Side-chain substitutions in a minibinder against a CheW-like protein

The target is a CheW-like domain-containing protein from Pseudomonadota.

Target sequence: MSEPALHLIGSLGDRGVLFDAAQVKAVIDVGEIVPAPGAAPAVRGLTALRSRVVTVIDSWQVLGLPAPDGERRRAVITSVEGQLYAVLVDGMEDVAPVEVAPLAPGVAVGDRWSAVAAGSAVRDGQPMLVIDLPRLVSRVA

Starting minibinder sequence: QMSLYIEVVKELLKNKDEEKLRILFKKFLEKQGIKIDDPEEYEENFKDFVDALKKIVEIAEKSQ

A model of the two together, with the target as the first chain:
């Protein structure tokens, strides 16, 4: 029997989140960010990762969440149309196979979350949302 | 409506002002604490930097 797809398990705000490992190039702690003033509220700026330039995304701005009360450096790296993005998260805990279901009809998660969610799961009794990284990146503008 | 920074970057991209874009890239590398000695790697990173700036301008225009 085949196992469910691997997902990265983490958190954004007070919510557990999952990222399909197939959408993830790396998990890093972002270093110095060179600002791009006036680009968009969700664009923190640019940083280097090896020989690549990465756009750092404020996921809380995208999702309409309050800014965290501490510095956040942990990010999930994804590629969209040949460009690299570092999507900041509150935490990353684990990588495991996770059985994912579509969001059930009538489940209200709010407009911003529903715009980026690809599905859901329950893990150790906790509901989790699967975030589609390309969709999250598309919501930056 | 757009910041002065975005307007300057947009103009440099429109005019294909490589000299000034390379100055910006050098400053970016200095802020990152990175030195790239391999010319091929340097040019690849510069191309990535210019592509990232093009996207940043695009995002800024859509956000207006």
């Amino acid at each position: 029997m085949s196992e469910p797809a691997l997902h990265l398990i983490g958190s954004l705000g007070d919510r557990g989140v999952l990222f399909d490992a197939a959408q993830v190039k790396a998990v890093i702690d972002v270093g110095e960010i060179v600002p791009a003033p006036g680009a968009a509220p969700a664009v923190r700026g640019l940083t280097a990762l090896r020989s690549r330039v990465v756009t750092v995304i404020d996921s809380w701005q995208v999702l309409g969440l309050p800014a965290p009360d501490g510095e956040r450096r942990r990010a999930v790296i994804t590629s969209v149309e040949g460009q690299l993005y570092a999507v900041l998260v509150d935490g990353m805990e684990d990588v495991a196979p996770v059985e994912v279901a579509p969001l059930a009809p009538g489940v209200a998660v709010g407009d911003r979350w529903s715009a980026v969610a690809a599905g859901s799961a329950v893990r150790d009794g906790q509901p989790m949302l699967v975030i589609d990284l390309p969709r999250l990146v598309s919501r930056v503008a | 409506q757009m910041s002065l920074y975005i307007e300057v970057v947009k103009e440099l991209l429109k005019n294909k002002d490589e000299e000034k874009l390379r100055i910006l890239f050098k400053k970016f590398l200095e802020k990152q604490g990175i030195k790239i000695d391999d010319p091929e790697e340097y040019e690849e990173n510069f191309k990535d930097f210019v592509d990232a700036l093009k996207k940043i301008v695009e995002i800024a225009e859509k956000s207006q």

All structures and binding effects described here are computed predictions rather than measurements.

Evaluate the binder substitution A52Y: better binder, worse binder, or equivalent? A much worse binder than the start, by prediction. In the starting design, our first baseline, A52 sits in helix 3 against target L46. With tyrosine there, no reliable bound arrangement emerges, which suggests that the site has room for a methyl group but not for a large ring.

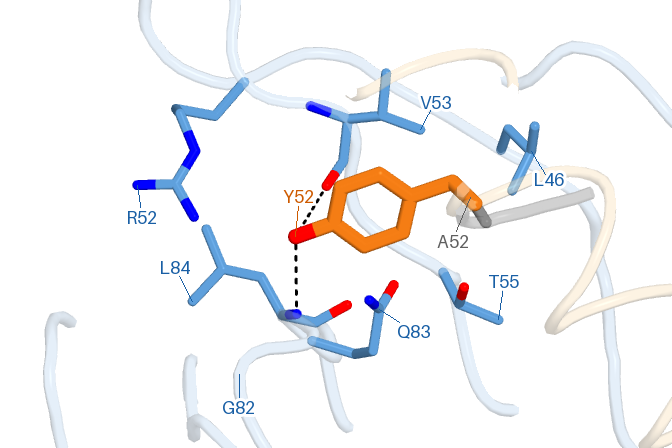
A52Y near target L46, R52, V53 and T55, with the old side chain in gray, the new one in orange and target residues in blue. In every panel, a dashed line is a polar contact in that particular model; a bond that most other predictions lack is treated as absent in the text.

Is binding gained or reduced with F28H? Predicted binding is sharply reduced. F28, in binder helix 2, lies against target V34, L46, T47, A48 and V53. With histidine, the binder docks differently and H28 hydrogen-bonds to the backbone of target P37. The smaller, more polar ring is probably a poor match for the largely nonpolar patch that phenylalanine covers.

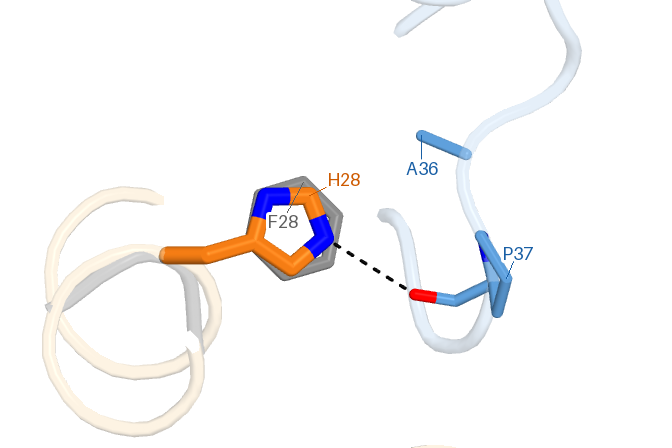
F28H near target A36 and P37, with the old binder laid onto the new pose.

Is the F49K variant worth pursuing for binding? No, it is predicted to bind far worse. F49 in binder helix 3 touches target L46, whereas the lysine variant cannot be placed on the target with confidence. Burying a charge beside a leucine is usually costly, and that may be the trouble here.

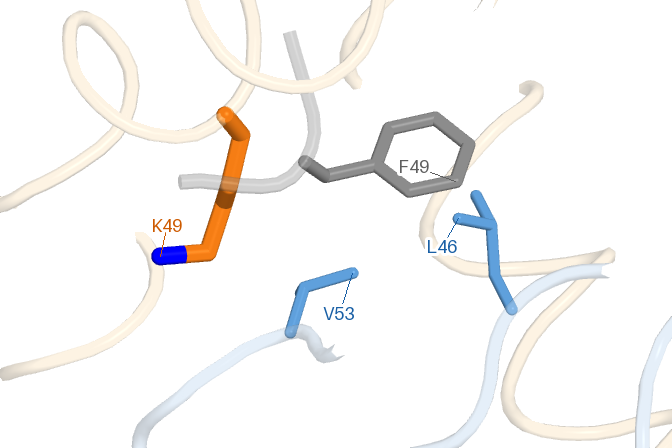
F49K near target L46 and V53, with the variant laid onto the earlier design's pose.

Determine whether binding rises after K62R. No, predicted binding stays about flat, and K62 is kept. Near the end of binder helix 3, lysine and arginine both rest against target A141. Both are long and positively charged, so the exchange seems to offer the target nothing new.

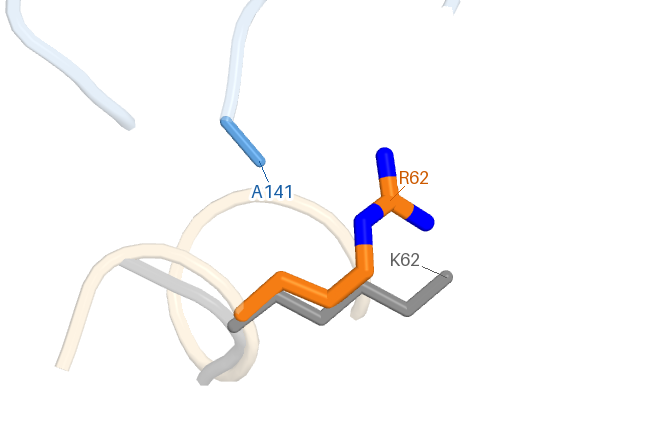
K62R beside target A141.

Evaluate F49V: better binder, worse binder, or equivalent? It is modelled as a far worse binder. The baseline's F49 reaches target L46, but the valine variant has no dependable docking. Valine is nonpolar, so avoiding a charge is not enough. Read alongside F49K, this suggests that the position needs both bulk and hydrophobic character.

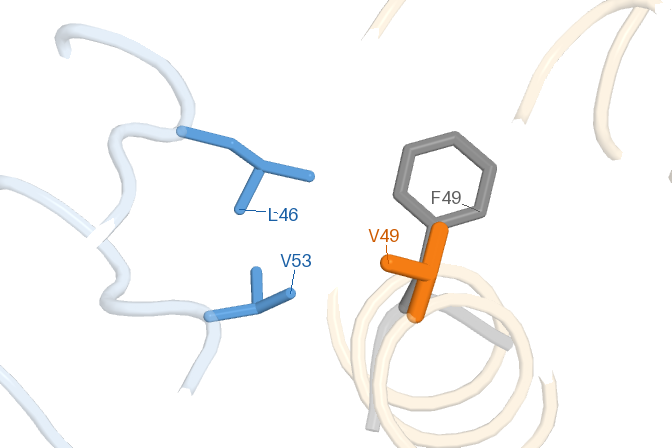
F49V near target L46 and V53.

Is binding gained or reduced with I56E? Greatly reduced, in the prediction. I56 in binder helix 3 nestles against target A39 and L46, and the glutamate variant yields no convincing complex. Neither of those target side chains can compensate a carboxylate for the water it would lose on burial, which is a likely explanation.

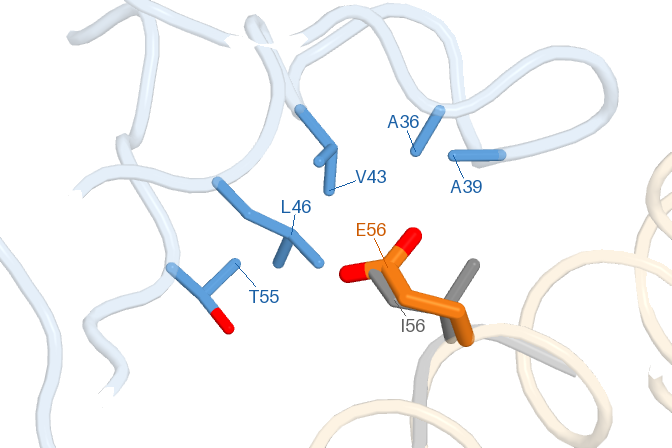
I56E among target A36, A39, V43, L46 and T55.

Is the L53P variant worth pursuing for binding? No, it is expected to bind much worse. Binder L53 only grazes target L46. P53 keeps no consistent contact with the target, and the binder sits differently. So slight a contact hardly explains so large a drop. More plausibly, proline, which lacks a backbone NH, distorts helix 3 and displaces its neighbors at the interface.

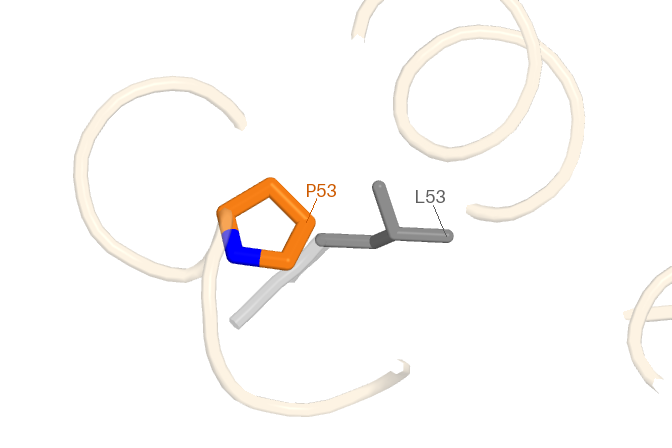
L53P, with the old binder laid onto the new pose.

Determine whether binding rises after N45M. Yes, predicted binding rises greatly. N45 in binder helix 3 only brushes target R50, S51, R52 and V53, while M45 settles against A48, S51, R52 and V53. The longer, flexible, nonpolar side chain appears to fill space that asparagine leaves open. N45M is carried forward into the baseline.

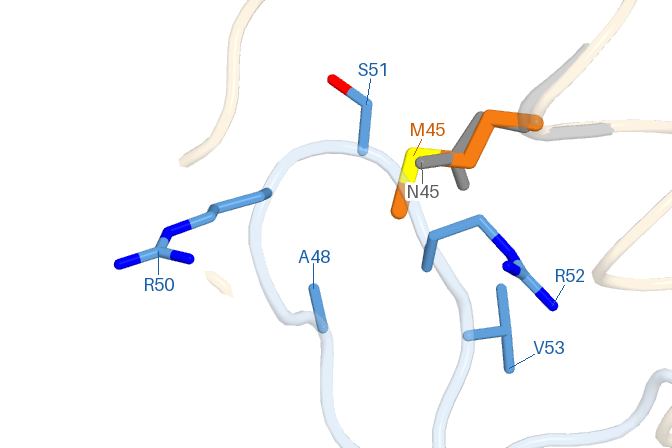
N45M among target A48, R50, S51, R52 and V53.

Evaluate Y5F: better binder, worse binder, or equivalent? About equivalent, as computed, so Y5 stays. In the binder's N-terminal loop, either ring lies against target A36 and P37, and the variant adds a contact between binder I6 and target G38. The tyrosine hydroxyl seems to contribute little.

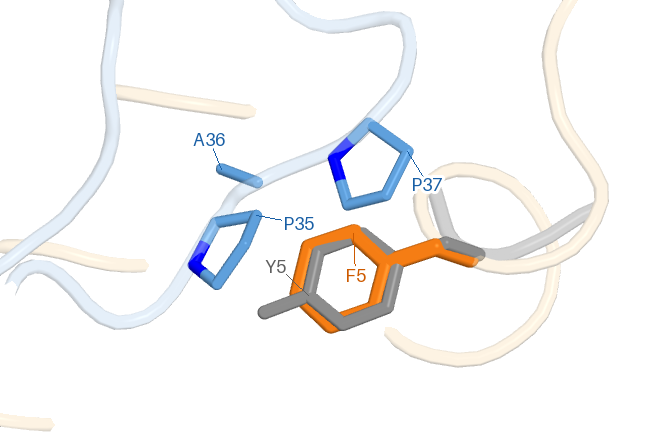
Y5F beside target P35, A36 and P37.

Is binding gained or reduced with A60L? Gained, according to the prediction. A60, late in binder helix 3, touches target A39 and shares a backbone hydrogen bond with it. L60 keeps the contact without that bond. Elsewhere, binder M2 and L4 now meet target V34, and binder S3 trades its hydrogen bond to the backbone of target P37 for packing against that residue. Binder Y5 and M45 lose their contacts with target A36 and A48, respectively. The benefit could come from leucine's larger nonpolar surface, the altered loop contacts, or both. A60L joins N45M in the baseline.

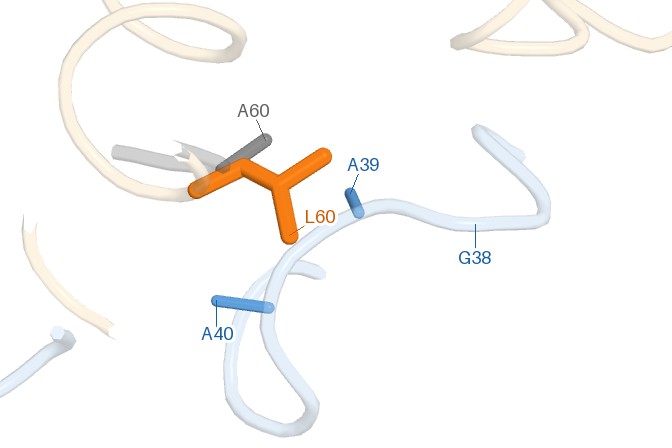
A60L beside target G38, A39 and A40.

Is the F28H variant worth pursuing for binding on this new baseline? No, it is again predicted to bind far worse. Binder F28 still covers target V34, L46, T47, A48 and V53, and in this round histidine leaves the binder without a credible placement. The two helix 3 substitutions apparently cannot make up for losing the phenyl ring.

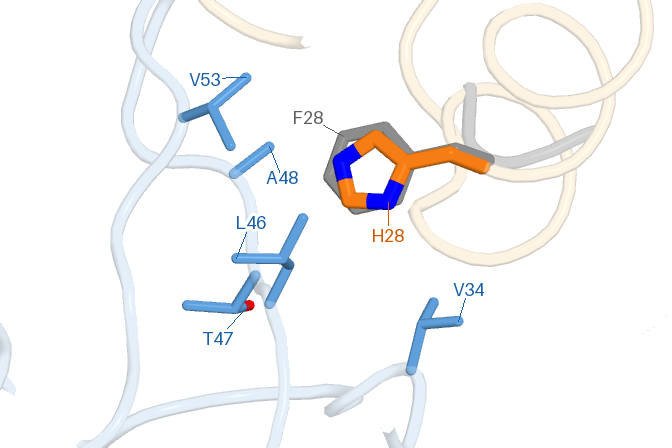
F28H near target V34, L46, T47, A48 and V53, with the variant laid onto the earlier design's pose.

Determine whether binding rises after I59M. No, it stays roughly flat in the prediction, and I59 remains. This residue of binder helix 3 contacts target V140 and A141. Methionine keeps V140 and exchanges A141 for Y85, while binder K55 loses touch with target Q83. One nonpolar arrangement seems to serve about as well as the other.

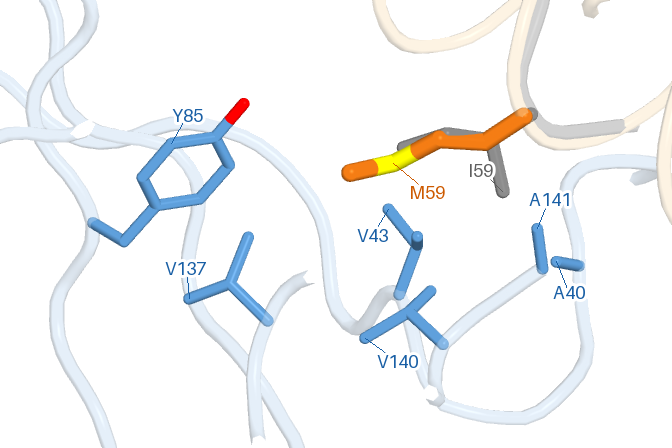
I59M near target V43, Y85, V140 and A141.

Evaluate Y5V: better binder, worse binder, or equivalent? Roughly equivalent in predicted binding, so the baseline is unchanged. Binder Y5 leans on target P37, which the shorter valine hardly reaches, and binder S3 picks up a contact with target P35. Together with Y5F, this suggests that neither the hydroxyl nor the ring is essential.

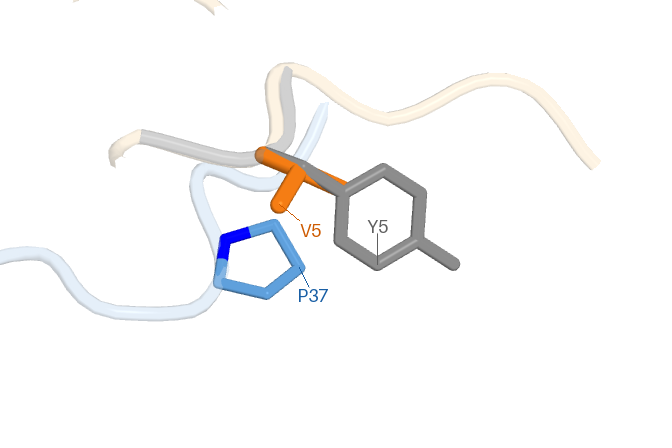
Y5V beside target P37.

Is binding gained or reduced with L53Q? Modelled binding is reduced, so L53 stays. In the current baseline, binder L53 sits against target L46, which glutamine only skims. Binder M2 and L4 also let go of target V34, and L4 loses its backbone hydrogen bond to target P35. New contacts from binder Y5, Q32 and M45 to target A36, V34 and A48, respectively, do not make up the difference. Unlike proline, glutamine suits a helix, so leucine's nonpolar packing probably matters in its own right.

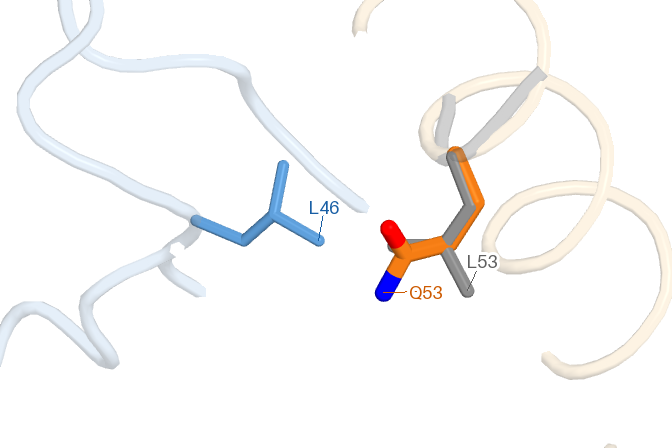
L53Q beside target L46.

Is the S3L variant worth pursuing for binding? Not for binding, which is predicted to be essentially unchanged, so S3 is kept. In the binder's N-terminal loop, serine touches target P37, and leucine reaches P35 as well. The added contact brings no clear benefit, perhaps because it lies at a flexible edge of the interface.

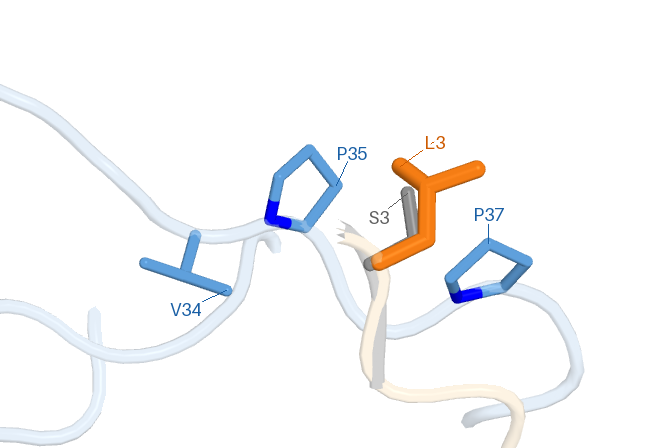
S3L near target V34, P35 and P37.

Determine whether binding rises after E41D. No, computed binding stays about level, and E41 is retained. E41 in binder helix 3 touches target S51 and hydrogen-bonds to it. Aspartate keeps the charge but is one carbon shorter and makes no lasting target contact. That hydrogen bond seems to be worth little, possibly because water can replace it.

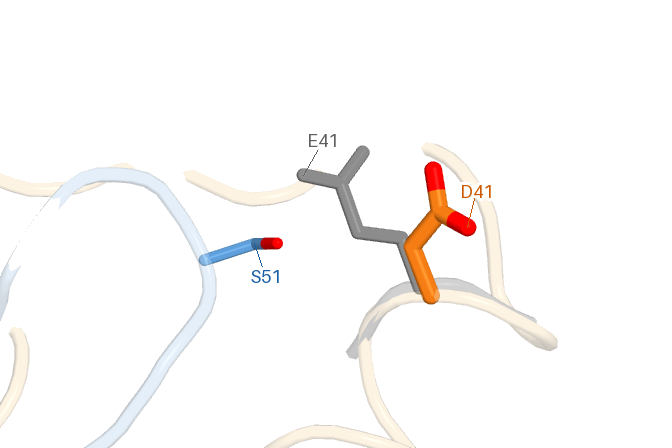
E41D beside target S51.

The best design overall is N45M+A60L. It is predicted to bind far better than the start, and its interface is modelled with confidence.

Final minibinder sequence: QMSLYIEVVKELLKNKDEEKLRILFKKFLEKQGIKIDDPEEYEEMFKDFVDALKKIVEILEKSQ

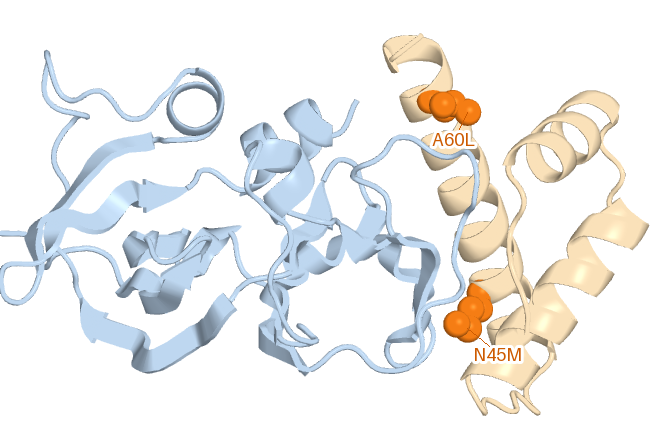
The whole final complex, with the target in pale blue, the binder in pale orange and the side chains changed by N45M+A60L as orange spheres.

For this target, the predictions favor a closely fitted nonpolar face centered on target L46 and extending to V34 and V53. On the binder, that means large hydrophobic rings at F28 and F49, a small side chain at A52, and aliphatic side chains at L53 and I56. They also favor methionine over asparagine at binder position 45, against target S51, R52 and V53, and leucine over alanine at position 60, beside target A39. Around this face, binder Q32 hydrogen-bonds to target T47, and binder K31 and D48 form salt bridges with target E32 and R52, respectively, though no round tests their value. Binder positions 3, 5, 41, 59 and 62 tolerate the substitutions tried without clear gain. The predictions argue against charged or polar groups in the nonpolar face, a bulky ring at 52, a small side chain at 49, and proline in the middle of helix 3.